# Fitting an antibody to an arginine-rich surface

How does a binder grip a surface crowded with positive charge? Arginine and lysine can pair with acidic side chains, but charged groups give up favorable contact with water when an interface closes around them. This site also has nonpolar patches, which pose a separate problem of fit.

The target is an excisionase-family DNA binding domain protein from Ktedonobacterales, possibly a single domain of it. The binder is an antibody Fv. Every structure here is a prediction, and effects on binding are judged from those models rather than measured.

Target: MEDENFLTIEEACARLKISRRTLERYTTNGRIRRYRRGVRVYYKSSDVDKLEQELEEYKPEDLQEDK

Starting design: VH: QVHLQQSGAELLRPGTSVKMSCKASGYTGTNYDMGWTKQRPGHGLEWIGDIESVFGETNYNEKFKGKATLTADKSSSTAYMQFSSLTSEDSAIYYCAREQYDEEDDQDVTYWGQGTSVTVSS VL: DIILTQDELSNPVTSGESVSISCRSSKSSLDSDFANDVNWFLQRPGQSPQLLIYLISKRASGVSDRFSGSGSGTDFTLEISRVKAEDVGVYYCQQAFGLPLTFGGGTKLEIK

In silico complex, binder last:
């Protein structure tokens, strides 16, 4: 709780390896919750970690060469 | 580099359905968003909706809800758009566009298909 | 729906000149969670649209530095310096900060 980090849109996209458009869709469809501070949008690092795990479950093995 | 190949031109009767495809080739092993856009002479560009590659989640322009159905087949790297109850208003060129994150350059990249021409005859 | 208005260019442009293309939104992008998601496309005759500028001002890969984008809120501009014959076509702005995504009506660039 005290160590909860928040990520910007750009940081979340880079971490998840998805486009801004895809992150917007996940947010709109409720797959990840956004948080707002003023006009800026943030994501909890723990929520991003959880989504990252879900995305990894669907990646083919041949994707590992691209990393 | 990704290349998008769309299915061929369609000549259809009113009241029928059509399903068009958009097949990706090249280095397609990353997560993506596939959008679909309608273009008619005199009406500019209209966004129909998009589908993301992992969960199959969609967003539709309300104008096209119930009209368009977006699907994707991960094993064939092919996205599909089906239109139902065709009318002359559906005569248009339909484009797919694939958006994905380029990890090496830390930026979004977009690829466009060549378009599918649909003609609905009376 | 968010309406994007693009003005027509009044006259064909002389090769080598600079041109500005405007895009005005019916709703401020600053009211949205994804405030900078405004894009510019070029569609050359008989071709698919081509992304030129995304996030208001970032050039897509392979796009000439003669193209630049700017703006905020409701007013956005595409600048084309040293216009060439290959720049002929229709320029569309697009907003993706609100749903549905919408395009401007297009601005046709012609060279005399």
């Amino acid at each position: 709780m005290e160590d909860e980090n928040f990520l910007t849109i750009e940081e979340a996209c880079a971490r998840l390896k998805i486009s801004r458009r895809t992150l917007e869709r996940y947010t709109t469809n409720g797959r990840i919750r956004r948080y707002r501070r003023g006009v800026r949008v943030y994501y909890k690092s723990s929520d991003v970690d959880k989504l990252e795990q879900e995305l990894e479950e669907y990646k083919p093995e041949d994707l590992q060469e691209d990393k | 580099q990704v290349h998008l190949q769309q299915s061929g031109a369609e000549l259809l009767r009113p009241g029928t359905s059509v399903k068009m495809s958009c097949k990706a080739s090249g280095y397609t092993g990353t997560n993506y968003d596939m959008g679909w856009t309608k273009q008619r002479p005199g009406h500019g560009l209209e966004w129909i909706g998009d589908i993301e590659s992992v969960f199959g989640e969609t967003n539709y322009n309300e104008k096209f809800k119930g009209k368009a159905t977006l699907t994707a087949d991960k094993s064939s790297s092919t996205a599909y758009m089906q239109f139902s109850s065709l009318t002359s208003e559906d005569s248009a060129i339909y484009y797919c566009a694939r958006e994905q994150y380029d990890e090496e350059d830390d930026q979004d990249v977009t690829y466009w298909g060549q378009g599918t021409s649909v003609t609905v005859s009376s | 729906d968010i309406i994007l208005t693009q003005d027509e260019l009044s006259n064909p442009v002389t090769s080598g000149e600079s041109v500005s293309i405007s895009c005005r939104s019916s709703k401020s992008s600053l009211d949205s969670d994804f405030a900078n998601d405004v894009n510019w496309f070029l569609q050359r005759p008989g071709q698919s649209p081509q992304l030129l500028i995304y996030l208001i001002s970032k050039r897509a890969s392979g796009v000439s530095d003669r193209f630049s984008g700017s703006g905020s809120g409701t007013d956005f501009t595409l600048e084309i310096s040293r216009v060439k014959a290959e720049d002929v076509g229709v320029y569309y702005c697009q907003q993706a900060f609100g749903l549905p995504l919408t395009f401007g009506g297009g601005t046709k660039l012609e060279i005399k």

Binder residues are marked HC (heavy chain) or LC (light chain) and numbered sequentially along each chain. Unmarked residues belong to the target. Each variant is built on the running best and compared with it.

## HC D50K + LC D33Y

HC D50 forms a salt bridge with R25, while LC D33 bridges R34 and R36 and rests against V41. What happens when both acids are replaced?

Result: Predicted binding is sharply reduced, and no reliable pose emerges. Losing the salt bridges and placing lysine near R25 are plausible causes, though the two effects cannot be separated.

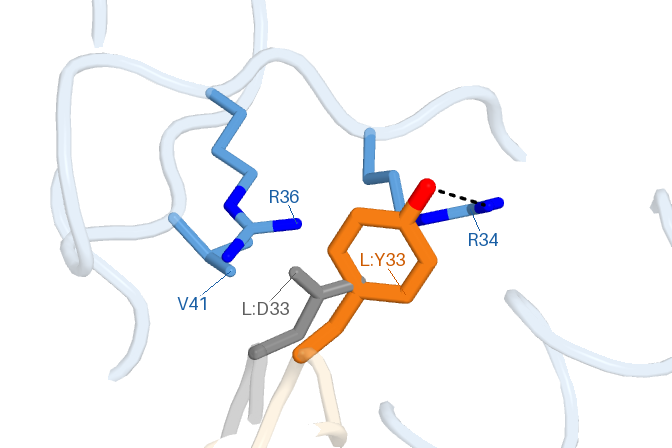
LC D33Y beside R34, R36 and V41, with the old side chain gray, the new one orange and target residues blue. Each close-up shows one of several predicted models, with close polar atoms joined by dashes; a bond that most other predictions lack is treated as absent in the text.

## HC F55P

HC F55, in CDR-H2, lies against Y26, R31, L51, E54, L55 and Y58. How does proline fare here?

Result: This replacement is expected to hurt, and the complex cannot be modelled with confidence. Proline offers less surface and restricts the backbone, which may distort the loop.

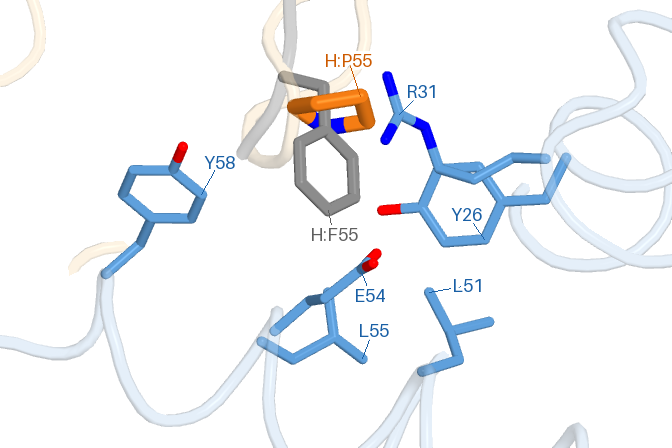
HC F55P laid onto the earlier pose, with Y26, R31, L51, E54, L55 and Y58.

## HC F55Y + HC Y101D

HC F55 occupies that same patch, and HC Y101, in CDR-H3, covers A14, K17 and I18. What follows from adding a hydroxyl to one ring and exchanging the other for an acid?

Result: The pair is expected to reduce affinity greatly and leaves the pose uncertain. Aspartate probably suits A14 and I18 poorly, but the added hydroxyl could also contribute.

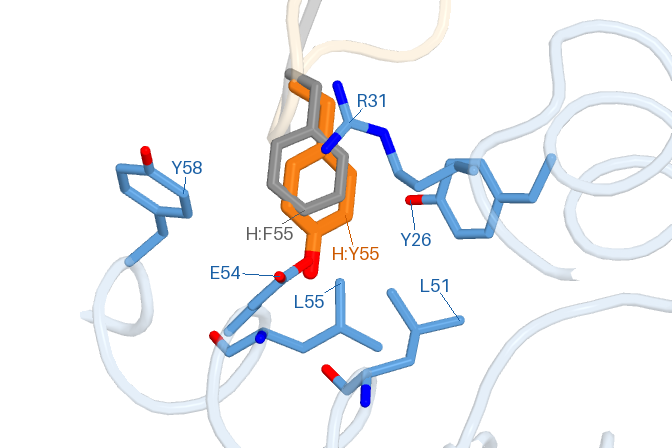
HC F55Y laid onto the earlier pose, with Y26, R31, L51, E54, L55 and Y58.

## HC Y101K + LC N36Y

HC Y101 contacts A14, K17 and I18, whereas LC N36 only grazes R20. What do lysine and tyrosine do in their places?

Result: Predicted binding is reduced. HC K101 touches C13, K17 and I18, and LC Y36 stays marginal. LC L101 gains contact with R21, but HC E103 loses its salt bridge to K17. Removing the ring and adding positive charge near K17 may be responsible, although neither replacement is isolated.

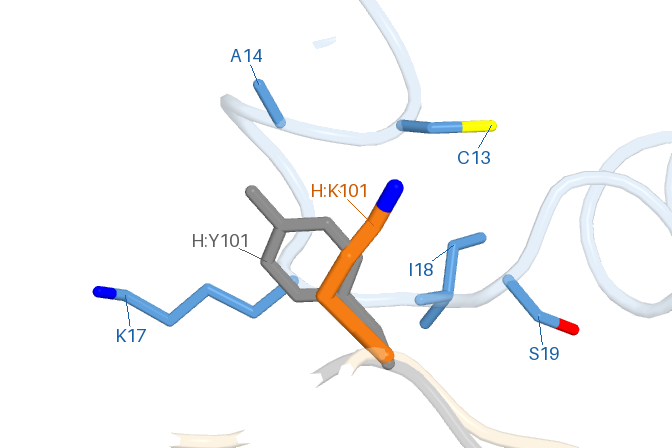
HC Y101K with C13, A14, K17, I18 and S19.

## HC D33N + LC F34R

HC D33 touches R21 and pairs with R25, and LC F34 meets I9, R20 and E24. What is the effect of a neutral amide at the first position and arginine at the second?

Result: Predicted binding is essentially unchanged. HC N33 hydrogen-bonds to R25, LC R34 keeps only E24, and LC D37 no longer sits near the like-charged E24. Both original side chains seem replaceable, unless their effects cancel.

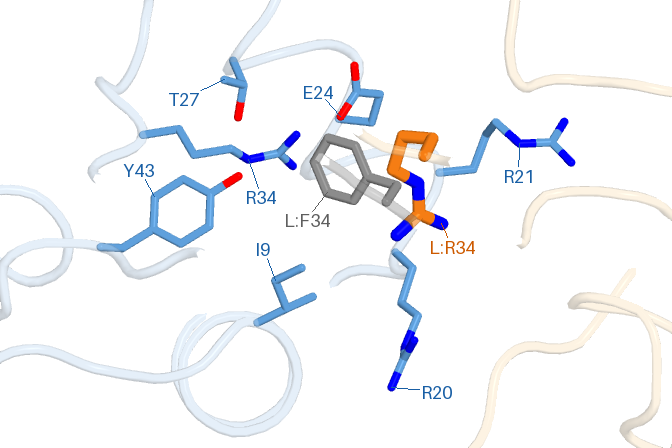
LC F34R with I9, R20, R21, E24, T27, R34 and Y43.

## HC F55R

The HC F55 ring spans the patch around Y26, R31, L55 and Y58. How does a long, positive side chain compare?

Result: It is expected neither to help nor to hurt, though the pose shifts. HC R55 lies against Y58 and R31, despite sharing the latter's charge. Some heavy-chain contacts with I18, R25 and R31 disappear, while LC D37 bridges R20 and the LC S32 backbone hydrogen-bonds to R36. These gains may offset the losses.

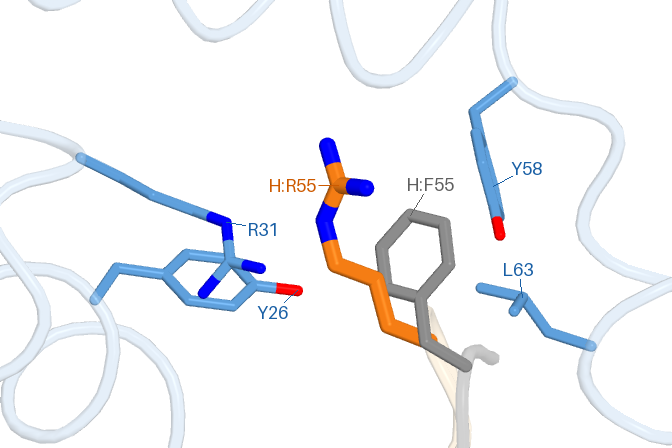
HC F55R with Y26, R31, Y58 and L63, the old binder laid onto the new pose.

## HC Y101F

HC Y101 sits on A14, K17 and I18. Does its hydroxyl matter?

Result: Predicted binding stays about the same. Phenylalanine keeps the same partners, suggesting that the ring does the work.

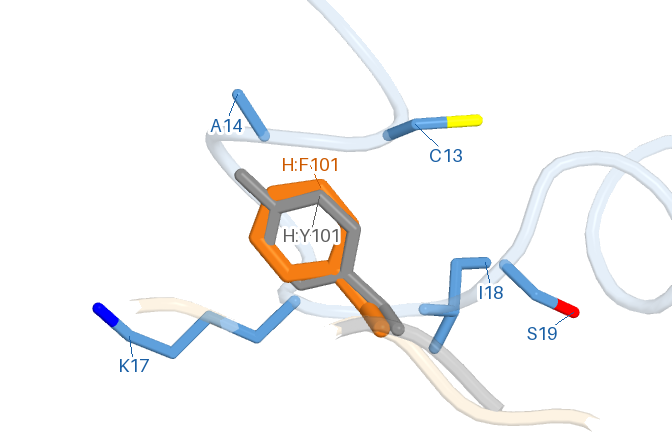
HC Y101F with C13, A14, K17, I18 and S19.

## HC Y101N

What if the HC Y101 ring, facing A14, K17 and I18, gives way to a small amide?

Result: The replacement is expected to reduce affinity. HC N101 retains K17 and I18, leaving A14 to HC D106. A short polar side chain probably covers this patch less well than an aromatic ring.

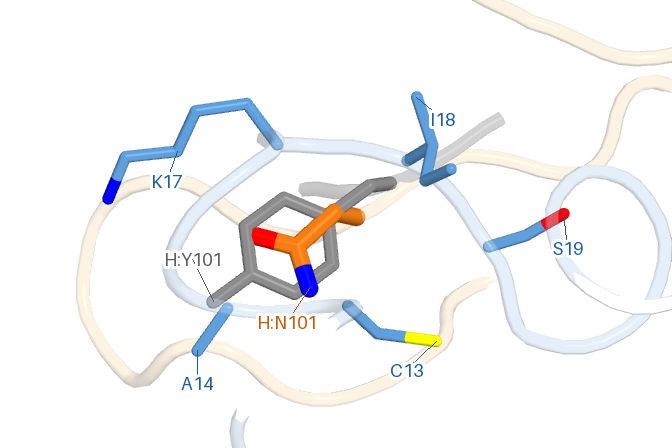
HC Y101N with C13, A14, K17, I18 and S19.

## HC G29N

HC G29, in CDR-H1, only brushes L63. What does adding a side chain do?

Result: Predicted binding is roughly unchanged. HC N29 brushes K17 instead, apparently too peripheral to matter.

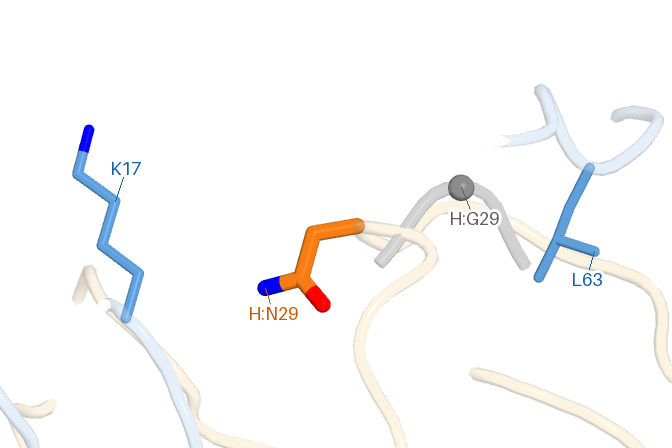
HC G29N with K17 and L63.

## HC I51D + LC D33P

HC I51 hardly reaches R25, while LC D33 pairs with R34 and R36. How does the design respond to gaining one acid and losing another?

Result: These replacements are expected to hurt badly, and no dependable pose is found. Proline cannot make the salt bridges, and aspartate may disturb packing within the heavy chain. Either could explain the decline.

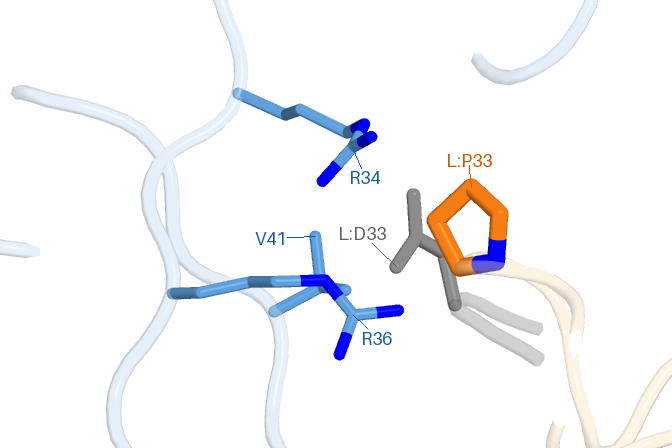
LC D33P with R34, R36 and V41.

## LC F34G

LC F34, in CDR-L1, rests on I9, R20 and E24. What happens without its side chain?

Result: Little change in affinity is expected. Glycine merely skims I9, R20 and R34, and the heavy chain loses some packing with R21, R25 and L51. The ring seems to contribute less than its contacts suggest.

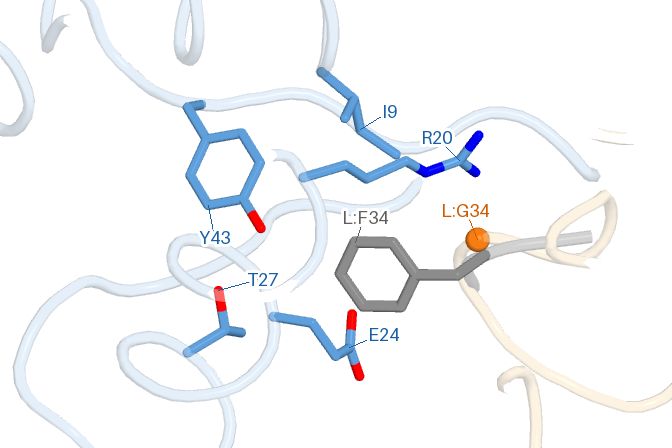
LC F34G with I9, R20, E24, T27 and Y43.

## HC T30P + HC N31V

In CDR-H1, HC T30 lightly touches K17 and L63, and HC N31 grazes I18, L55 and K59. How do two nonpolar residues fare?

Result: Predicted binding is improved, and this variant becomes the running best. HC P30 settles against P60 and HC V31 against I18, although HC D33 and HC D50 lose packing with R21 and R25, respectively. Firmer nonpolar contact, perhaps with a stiffer loop, may explain the pair's gain.

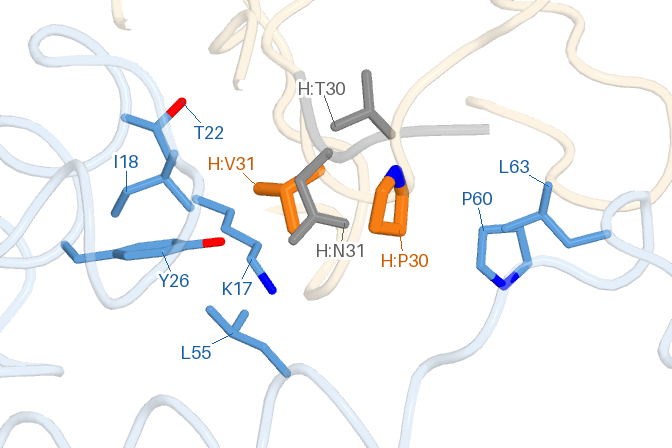
HC N31V + HC T30P with K17, I18, T22, Y26, L55, P60 and L63.

## HC Q100E + LC L101F

HC Q100 makes only glancing contact with S19, as does LC L101, in CDR-L3, with R21. What do an acid and a ring bring?

Result: Together they are expected to enhance affinity, and both join the running best. LC F101 lies against R21, while HC E100 still only skims S19. HC D33 regains R21 and LC D37 meets E24, but LC F34 leaves R20. Aromatic rings pair well with arginine, and extra negative charge may suit this basic surface, so either could contribute.

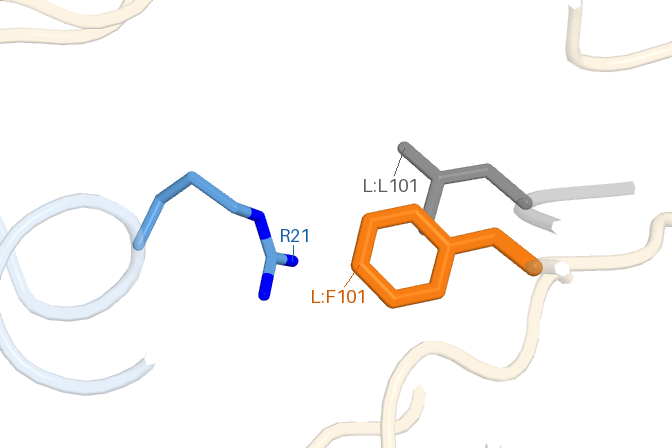
LC L101F with R21.

## LC A35S

LC A35 has no consistent contact with the target. Does a hydroxyl make a difference?

Result: Predicted binding is effectively unchanged, probably because serine makes no lasting contact either.

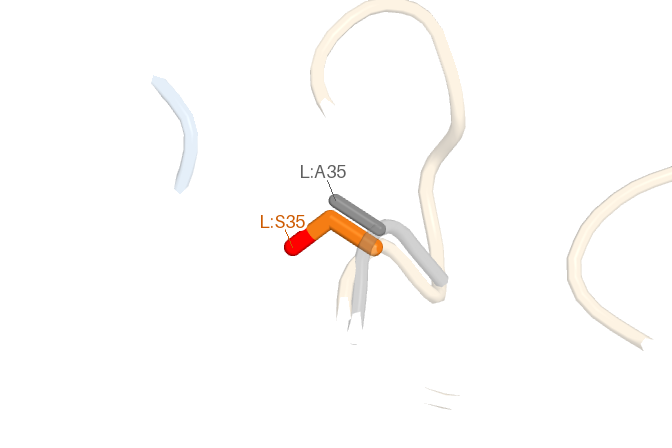
LC A35S, with no target residue near enough to be drawn.

## HC D33T

In the running best, HC D33 touches R21, hydrogen-bonds to T22 and forms a salt bridge with R25. How does threonine compare?

Result: It is expected to help and is carried forward as the running best. HC T33 keeps R21 and the bond to T22 but gives up R25. HC E57 gains N29, while HC E52 leaves R25 and LC D37 leaves E24. The contacts do not fully explain the gain. Threonine may fit well while costing less to bury than an acid, with HC D50 still pairing with R25.

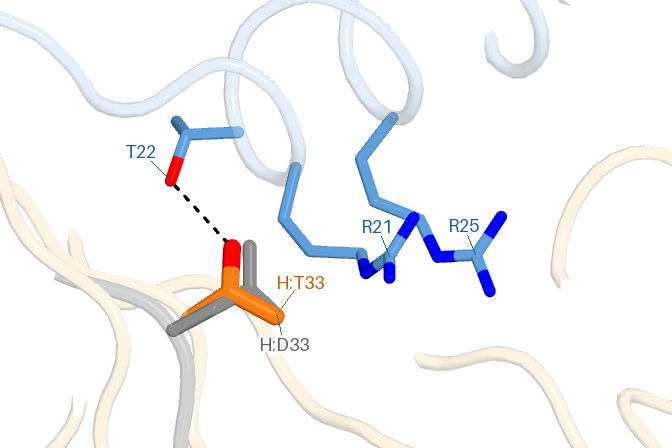
HC D33T with R21, T22 and R25.

## HC G26V + HC N59H

HC G26 has no stable target contact, and HC N59 rests against R25. What comes of enlarging both?

Result: Predicted binding is about level, so neither is kept. HC H59 hydrogen-bonds to R25 and N29, and HC V26 grazes D66. Y58 trades HC F55 for HC P30, HC S53 and HC K74, so the new contacts may simply balance what is lost.

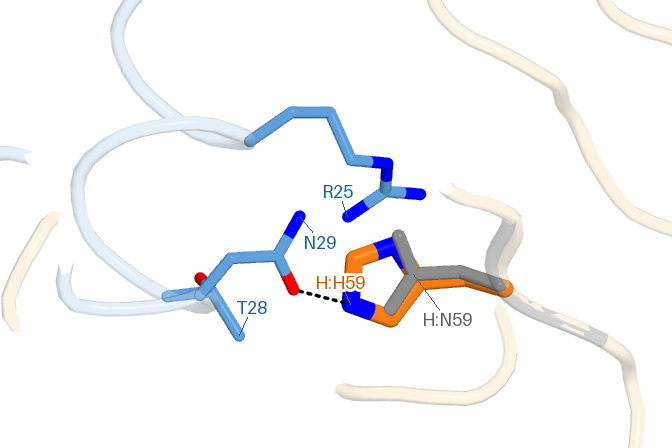
HC N59H with R25, T28 and N29.

## HC V31L + HC E99R

HC V31 touches I18, and HC E99, in CDR-H3, forms a salt bridge with R21. What follows from lengthening one and reversing the other's charge?

Result: Predicted binding is strongly reduced. HC L31 reaches L55 as well as I18, while HC R99 presses against S19 and the like-charged R21. Turning attraction into repulsion is the likelier cause, though it is not tested alone.

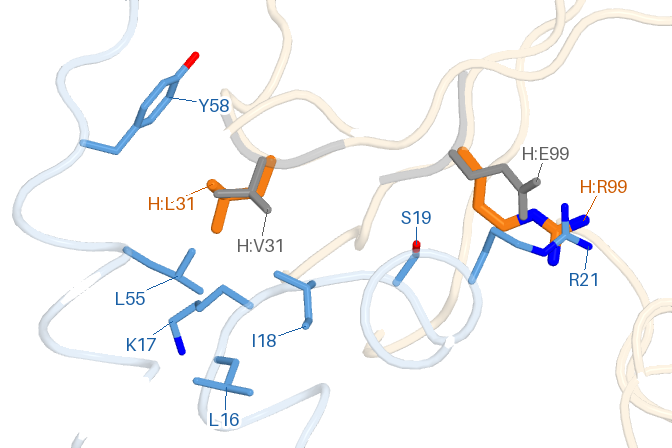
HC V31L + HC E99R with L16, K17, I18, S19, R21, L55 and Y58.

## HC T33I + HC Y101R

HC T33 touches R21 and hydrogen-bonds to T22, and HC Y101 covers A14, K17 and I18. How do isoleucine and arginine perform?

Result: The pair is expected to reduce affinity. HC I33 contacts R21, T22 and R25 without the hydrogen bond. HC R101 keeps the ring's partners, adds C13 and bridges E10, but LC K58 loses its own bridge to E10. The HC F55 contact with Y58 and the LC N36 bond to R20 also vanish. Losing the hydroxyl, the ring or both may outweigh the added contacts.

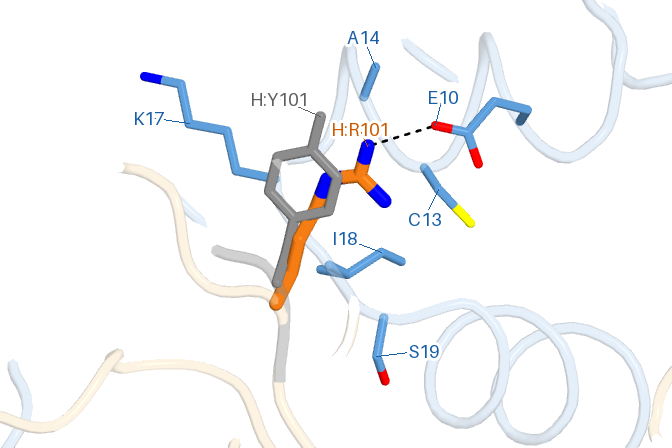
HC Y101R with E10, C13, A14, K17, I18 and S19.

## What this target wants from a binder

The overall best design carries HC T30P + HC N31V + HC D33T + HC Q100E + LC L101F. Its predicted binding is greatly improved over the start, and its interface is modelled with confidence.

Final design: VH: QVHLQQSGAELLRPGTSVKMSCKASGYTGPVYTMGWTKQRPGHGLEWIGDIESVFGETNYNEKFKGKATLTADKSSSTAYMQFSSLTSEDSAIYYCAREEYDEEDDQDVTYWGQGTSVTVSS VL: DIILTQDELSNPVTSGESVSISCRSSKSSLDSDFANDVNWFLQRPGQSPQLLIYLISKRASGVSDRFSGSGSGTDFTLEISRVKAEDVGVYYCQQAFGLPFTFGGGTKLEIK

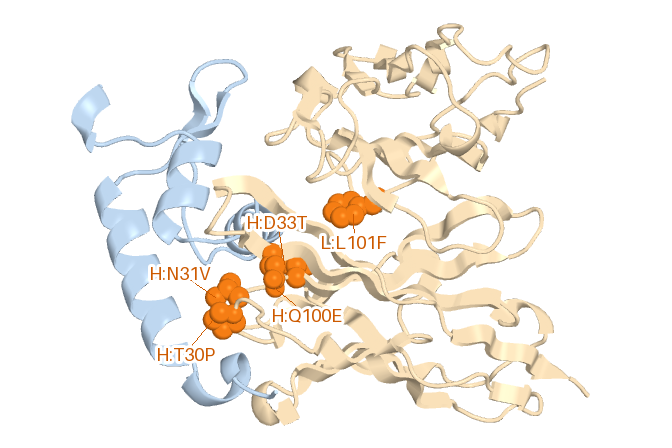
The whole final complex, with the target pale blue, the binder pale orange and side chains that differ from the start as orange spheres.

The predictions favor acids facing the target's arginines: HC D50 at R25, HC E99 at R21, and LC D33 at R34 and R36. Every variant that removes one is expected to hurt badly, though each also carries a second replacement. Not every salt bridge is needed, since HC position 33 does better with threonine, which keeps the hydrogen bond to T22.

The models also favor an aromatic ring, tyrosine or phenylalanine, at HC position 101 over A14, K17 and I18. HC F55 covers the patch around Y26, L55 and Y58, although arginine is tolerated there with a shifted pose. Nonpolar HC P30 and HC V31 are favored as a pair, as is LC F101, against R21 and R25, together with HC E100. HC position 29 and LC positions 34 and 35 appear permissive.

The predictions argue against reversing the charge of those key acids, putting proline at HC position 55, or exchanging the HC Y101 ring for a small polar or charged side chain.